Student: One phenylalanine on the target, a DUF3310 domain-containing protein, is surrounded by side chains from both helices of this minibinder.

The target's sequence is MSVDLVNNPPHYSAFGFESLELLEKVFNLMPEKNMIFYIGNALKYSIRSKFKGNEIQDLKKIEFYIKRCSKLISEDFKIFESKEIMCYLTKISEKDFKLFLLINDIIHFALNPSQRNYNAVENHIKKYIRERI

The starting binder is MTEAEKIDAAIDKVFEKFYKLARKAMKVARGDNGLSEEETKEFFEKGRKKARKLAAKIDELYERLEEVEEEQ

This is the structural model for those sequences.
Amino acid sequence: MSVDLVNNPPHYSAFGFESLELLEKVFNLMPEKNMIFYIGNALKYSIRSKFKGNEIQDLKKIEFYIKRCSKLISEDFKIFESKEIMCYLTKISEKDFKLFLLINDIIHFALNPSQRNYNAVENHIKKYIRERI
Amino acid sequence: MTEAEKIDAAIDKVFEKFYKLARKAMKVARGDNGLSEEETKEFFEKGRKKARKLAAKIDELYERLEEVEEEQ
């Protein structure tokens, strides 16, 4: 089963890595594999949101895909800390600290998809969009 | 400890600082904190500068680790 995560241009490396590298690390750790399509798209649009000239549209797609996870919520299972993931996140943080925080929150939810973490990330996305309208 | 092990321990400590910063900043970004708009902007400006310094330190330490491992 494949997910549509490969639409990023091959030379797109504004953060110094190919986005698929980060996505694959996240997918390997996700307890709810049925969320992979939604989380993959949310992360894809997050990573490209500052570079494709349609930021608000991309941000609304993030919100859409995260809301699709609302019926797939489960118990907290895991500690979020992974050095591999954090290496990629530090590269994002160098360029855009607030985008890094949004992406980190999406990953936090992906790895621990509780109702509490869902509410937190959905509220974060709404706030992030509001600040840019 | 080997030089590589010392560098790896230093990397761990920088990541600890980065995790602390990220947890604190994420609460502010979510709006869970009661800060004013001005306090929030100041927090994010300081946070961005600290994150940039920590990320640069991580890059430097990994470069040093790679050099030490190539010498062996």
């Amino acid at each position: 089963m494949s997910v549509d995560l490969v639409n990023n241009p091959p030379h797109y490396s504004a953060f110094g890595f190919e986005s698929l590298e980060l996505l694959e690390k996240v997918f390997n750790l996700m307890p709810e594999k049925n969320m992979i399509f939604y989380i993959g798209n949310a992360l894809k649009y997050s990573i490209r949101s500052k570079f494709k000239g349609n930021e608000i549209q991309d941000l609304k797609k993030i919100e859409f895909y995260i809301k699709r996870c609302s019926k797939l919520i489960s118990e907290d299972f895991k500690i979020f800390e992974s050095k591999e993931i954090m290496c990629y996140l530090t590269k994002i943080s160098e360029k855009d600290f607030k985008l890094f925080l949004l992406i980190n929150d999406i990953i936090h939810f992906a790895l621990n998809p509780s109702q509490r973490n869902y509410n937190a990330v959905e509220n974060h996305i709404k706030k992030y969009i509001r600040e840019r309208i | 400890m080997t030089e590589a092990e010392k560098i790896d321990a230093a990397i761990d400590k920088v990541f600890e600082k980065f995790y602390k910063l990220a947890r604190k900043a994420m609460k502010v970004a979510r709006g869970d904190n009661g800060l004013s708009e001005e306090e929030t902007k100041e927090f994010f400006e300081k946070g961005r500068k600290k994150a940039r310094k920590l990320a640069a330190k991580i890059d430097e330490l990994y470069e040093r680790l790679e050099e030490v491992e190539e010498e062996q």

How do they fit together?

Tutor: That residue is the target's Phe97, enclosed by the binder's Leu21, Ala25, Phe44, Arg48 and Ala51. The binder's first helix runs from the target's Lys83 to its His124. However plausible, all structures and binding effects here are computed, not measured. Each round is compared with the template, the best design so far.

Student: The binder's Arg30 forms a salt bridge with the target's Asp105 and rests on Ala120. Is arginine 30 to leucine predicted to be favourable?

Tutor: No, highly unfavourable, and no reliable pose emerges. Leucine is shorter and uncharged, so it probably leaves Asp105 without a partner.

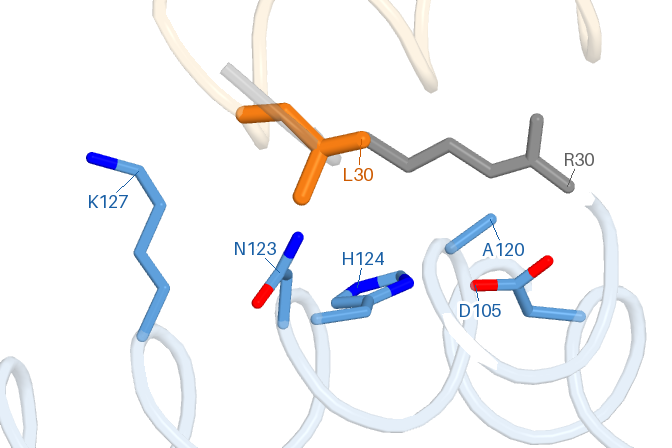
Arginine 30 to leucine near the target's Asp105, Ala120 and His124, with the old side chain gray, the new one orange and target residues blue. In every panel, a dashed line is a polar contact in that particular model; only those that persist from model to model count as bonds in the text.

Student: The binder's Tyr19 lies against the target's Glu81 and Met86. Does tyrosine 19 to leucine, with arginine 30 to isoleucine at the salt bridge, improve predicted binding?

Tutor: No, it makes it worse, again without a dependable pose. Isoleucine cannot pair with Asp105 either, but the two mutations' effects can't be separated.

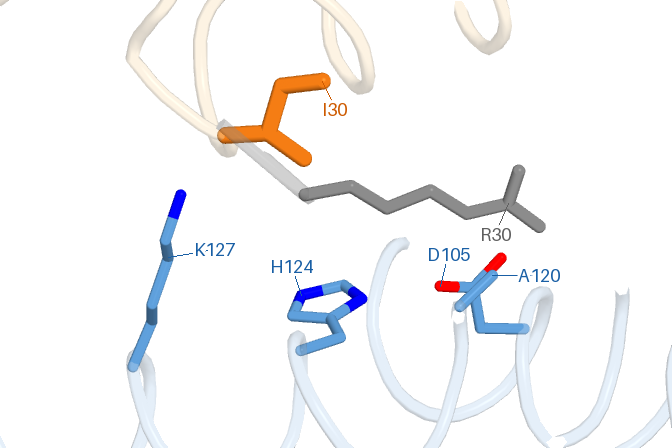
Arginine 30 to isoleucine near the target's Asp105, Ala120 and His124.

Student: Does tyrosine 19 to asparagine, at that same Glu81 and Met86 contact, bring stronger predicted binding than the template's?

Tutor: Yes, much stronger, and this becomes the template. Asn19 still touches Met86 and hydrogen-bonds to Glu81, while the binder's Met26 gains the target's Leu101. A small polar amide may suit this acidic edge better than a bulky ring.

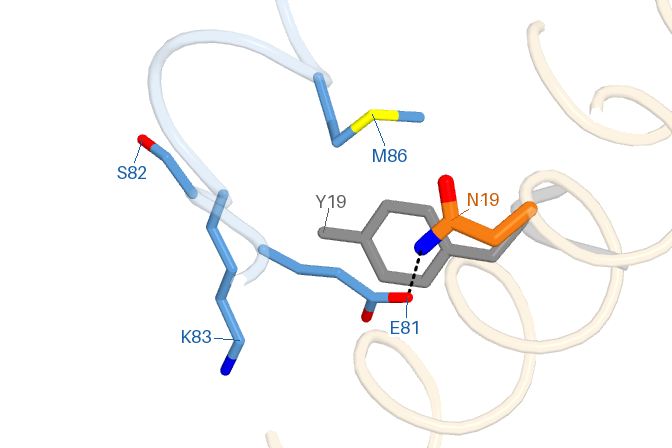
Tyrosine 19 to asparagine beside the target's Glu81 and Met86.

Student: The binder's Ala56 only grazes the target's Glu94. Is alanine 56 to glycine expected to be favourable?

Tutor: It is neutral, so the template stands. Glycine grazes Glu94 too, and the missing methyl group apparently contributes little.

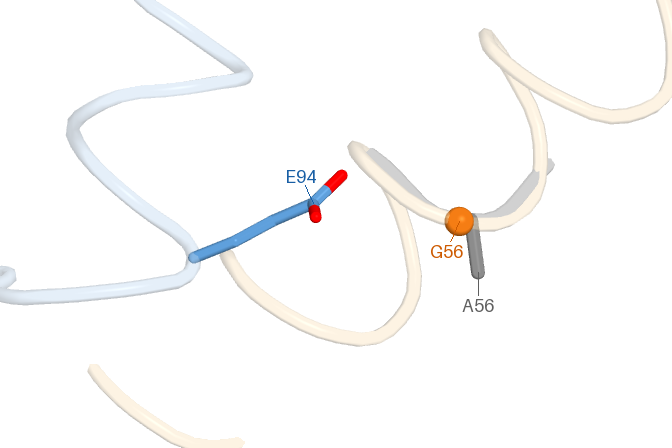
Alanine 56 to glycine beside the target's Glu94.

Student: The template's Arg30 touches the target's His124 as well as Asp105 and Ala120. Does arginine 30 to tyrosine improve modelled binding?

Tutor: No, it makes it far worse, with no trustworthy pose. Tyrosine offers size and a hydroxyl group, but presumably cannot replace the charged pairing.

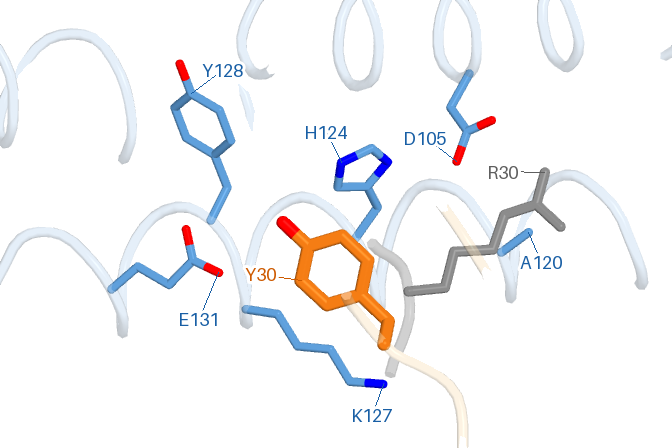
Arginine 30 to tyrosine near the target's Asp105, His124 and Lys127.

Student: The binder's Phe15 sits on the target's Lys83, Met86 and Cys87, and its Ala25 on Phe97 and Leu101. Do phenylalanine 15 to tyrosine and alanine 25 to isoleucine together strengthen predicted binding?

Tutor: No, it weakens sharply, and the pose becomes uncertain. The hydroxyl may be awkward to bury, or isoleucine may crowd Phe97; either or both could be responsible.

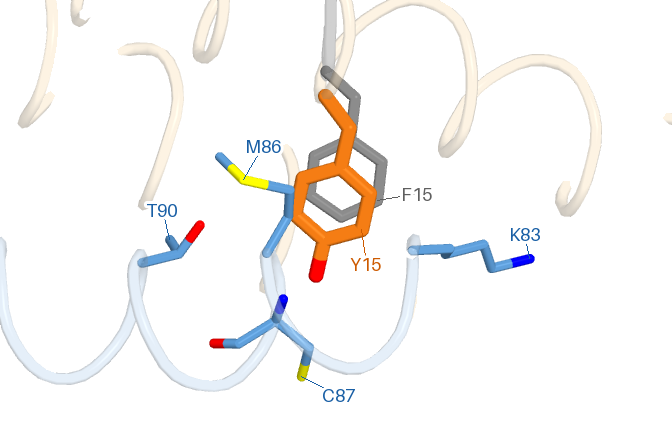
Phenylalanine 15 to tyrosine near the target's Lys83, Met86 and Cys87.

Student: The binder's Lys41 has no lasting contact with the target. Is lysine 41 to aspartate predicted to be favourable?

Tutor: Neither favourable nor harmful, so it isn't kept. Asp41 brushes the target's Lys98, probably too loosely for the opposite charges to matter.

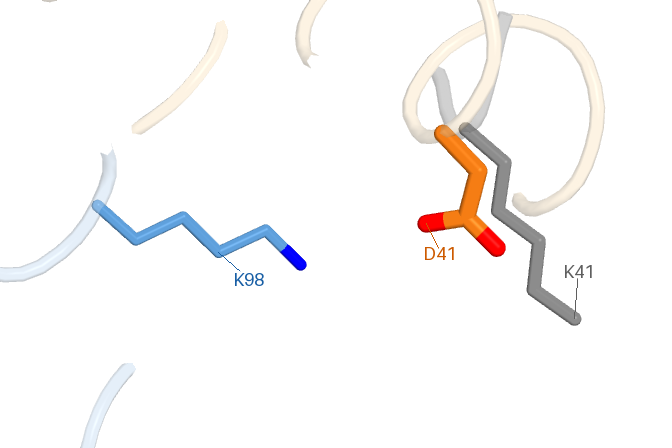
Lysine 41 to aspartate near the target's Lys98.

Student: Does arginine 30 to lysine, at the Asp105 salt bridge, improve computed binding when combined with alanine 56 to glutamate, at the fringe by Glu94?

Tutor: No, it makes it much worse. Lys30 makes no bridge and only skims the target's Lys127, while Glu56 finds no steady partner. Other contacts shift, and the binder's Ala29 loses His124. Arginine's reach and broad guanidinium group may matter beyond its charge, though Glu56 could also be repelled by Glu94.

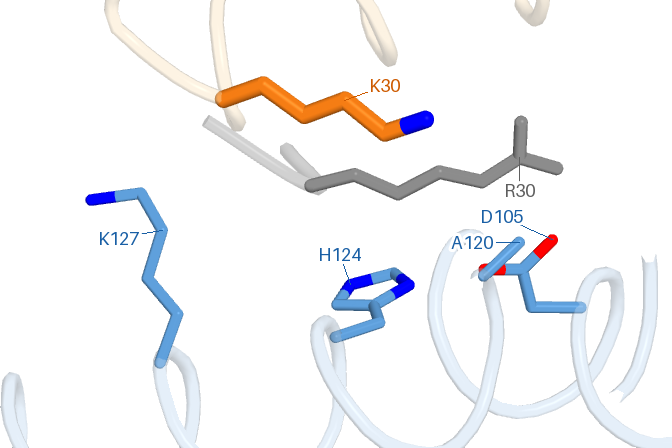
Arginine 30 to lysine near the target's Asp105, His124 and Lys127.

Student: The binder's Met26 lies across the target's Leu101, Asn104 and Asp105. Does methionine 26 to leucine give stronger predicted binding?

Tutor: No, binding weakens. Leu26 keeps Leu101 and Asp105 but loses Asn104. Its branched shape may fit this partly polar spot less easily than flexible methionine does.

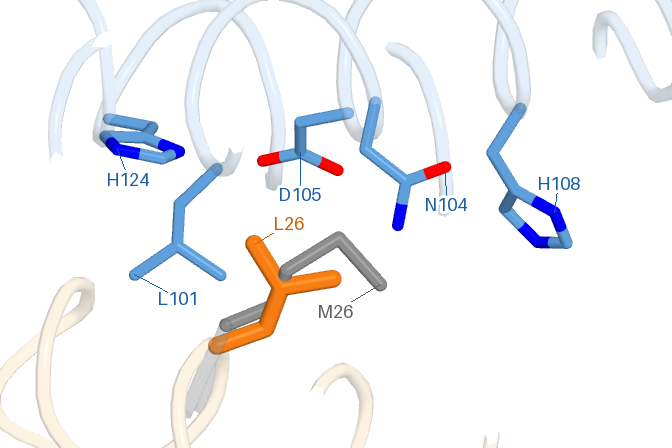
Methionine 26 to leucine beside the target's Leu101, Asn104 and Asp105.

Student: The binder's Ala51 touches the target's Phe97. Is alanine 51 to leucine expected to be favourable?

Tutor: No, strongly unfavourable. Leu51 reaches Phe100 as well as Phe97, but the binder's Ala25 loses Phe97 and its Phe18 loses Ser93. The extra bulk seems to wedge a snug interface apart.

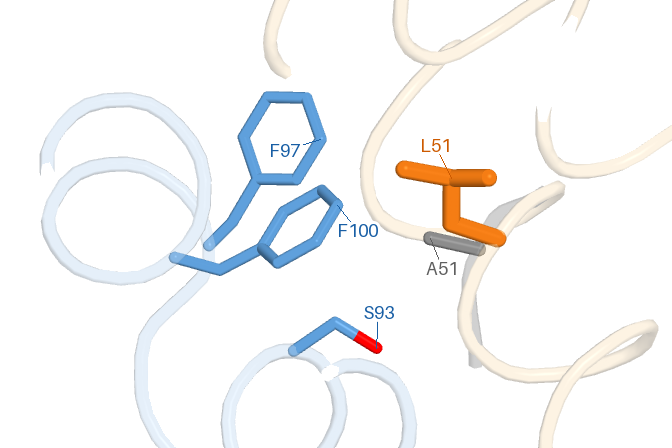
Alanine 51 to leucine beside the target's Ser93, Phe97 and Phe100.

Student: The binder's Arg23 makes no consistent target contact. Does arginine 23 to glutamine improve predicted binding?

Tutor: No, it's roughly neutral, and the template is unchanged. Glutamine doesn't engage the target either, which likely explains the tie.

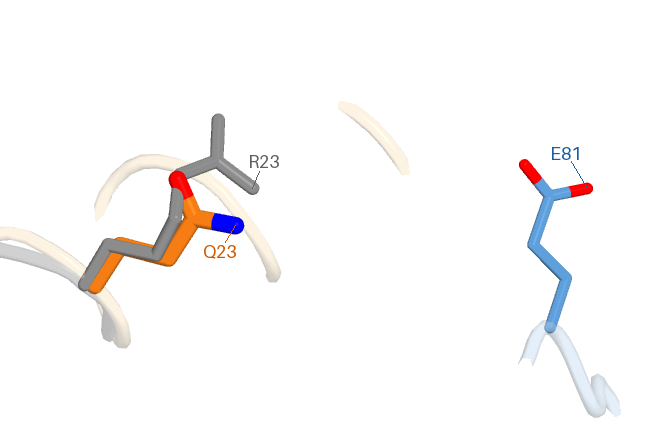
Arginine 23 to glutamine, shown with the target's Glu81.

Student: The binder's Phe44 covers the target's Phe97, Lys98 and Leu101. Does phenylalanine 44 to methionine bring stronger modelled binding?

Tutor: Yes, stronger binding results, and Met44 joins Asn19 in the template. Its partners are the same, so the contacts don't explain the gain. A flexible nonpolar chain may settle around Phe97 better than a rigid ring.

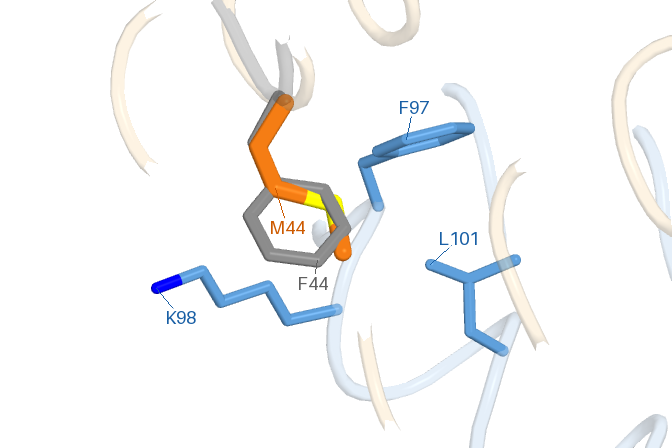
Phenylalanine 44 to methionine against the target's Phe97, Lys98 and Leu101.

Student: Back at the binder's Phe15, on the target's Lys83, Met86 and Cys87, is phenylalanine 15 to aspartate predicted to be favourable?

Tutor: No, very unfavourable, and no convincing pose is found. Despite the nearby lysine, this patch probably needs nonpolar cover, and burying a charge is costly.

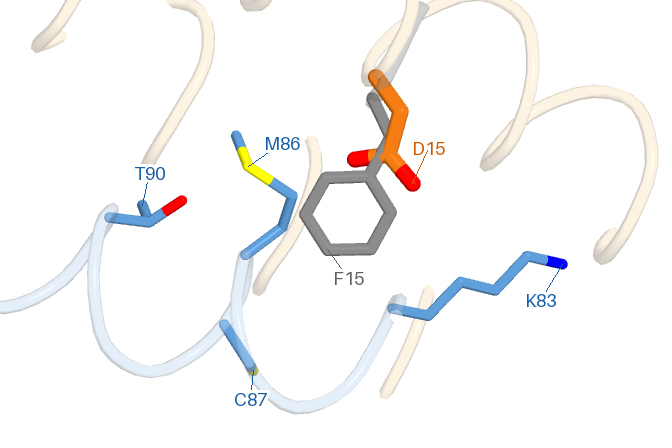
Phenylalanine 15 to aspartate near the target's Lys83, Met86 and Cys87.

Student: Does methionine 26 to glycine, over the target's Leu101, Asn104 and Asp105, improve computed binding when paired with alanine 56 to glycine, beside Glu94?

Tutor: Yes, and both enter the template. Gly26 only just touches Leu101, Gly56 still grazes Glu94, and the binder's Phe18 gains the target's Leu89. Gly56 alone was neutral on an earlier template, which points toward Gly26 without proving it. Removing that side chain may let the helix settle, as branched leucine would not.

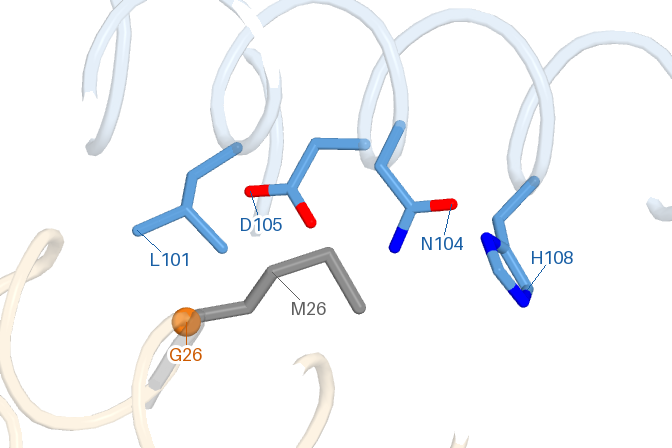
Methionine 26 to glycine near the target's Leu101, Asn104 and Asp105.

Student: Does phenylalanine 15 to lysine, on that Lys83, Met86 and Cys87 patch, strengthen predicted binding?

Tutor: No, it weakens greatly. Lys15 retains only Met86, the binder's Asp8 loses its salt bridge to Lys83, and Phe18 loses Leu89. With either charge faring badly here, losing the nonpolar ring is the likely problem, perhaps compounded by repulsion from Lys83.

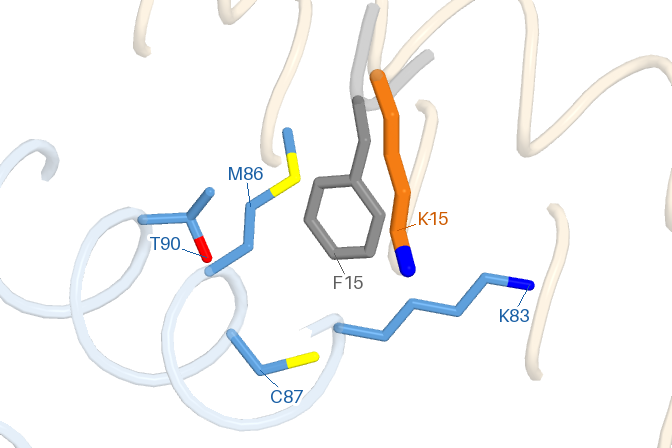
Phenylalanine 15 to lysine near the target's Lys83, Met86 and Cys87.

Student: Given the salt bridge between the binder's Asp8 and the target's Lys83, is aspartate 8 to glutamine expected to be favourable?

Tutor: It is neutral, so Asp8 stays. Gln8 merely brushes Lys83, and Phe18 loses Leu89. The bridge seems dispensable, perhaps because the binder's Asp12 also pairs with Lys83.

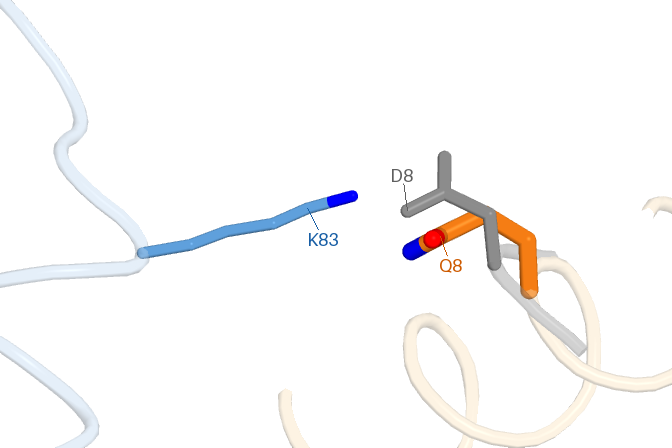
Aspartate 8 to glutamine beside the target's Lys83.

Student: Which design comes out best overall?

Tutor: The one carrying Asn19, Gly26, Met44 and Gly56. It is predicted to bind far better than the start, with a confidently modelled interface.

Its sequence is MTEAEKIDAAIDKVFEKFNKLARKAGKVARGDNGLSEEETKEFMEKGRKKARKLAGKIDELYERLEEVEEEQ

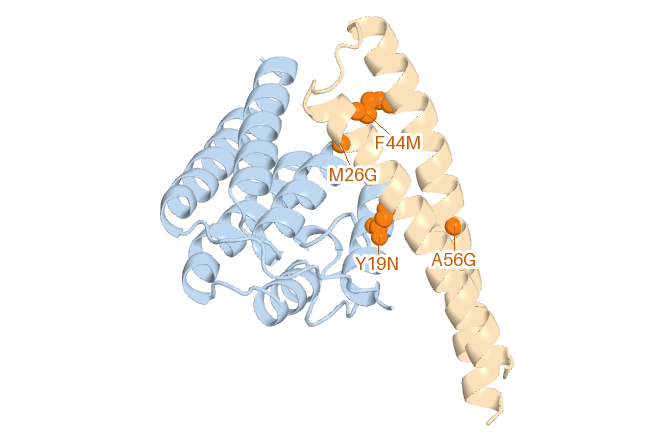
The final complex, with the target pale blue, the binder pale orange and side chains that differ from the start as orange spheres.

Student: So what does this target want from a binder?

Tutor: The predictions favor close nonpolar packing around the target's Phe97, Phe100 and Leu101. The binder supplies Phe18, Leu21 and flexible Met44, with small alanines at 22, 25 and 51, though several of these were never varied alone. On either side, they favor Phe15 over the target's Met86 and Cys87, and Arg30 paired with its Asp105.

At binder position 19 they prefer asparagine to tyrosine, although its hydrogen bond to Glu81 is absent from the final model. Glycine suits 26, at least alongside Gly56, while positions 8, 23 and 41 tolerate the polar swaps tried. They argue against replacing Arg30, putting a charge at 15, using leucine at 26 or adding bulk at 51.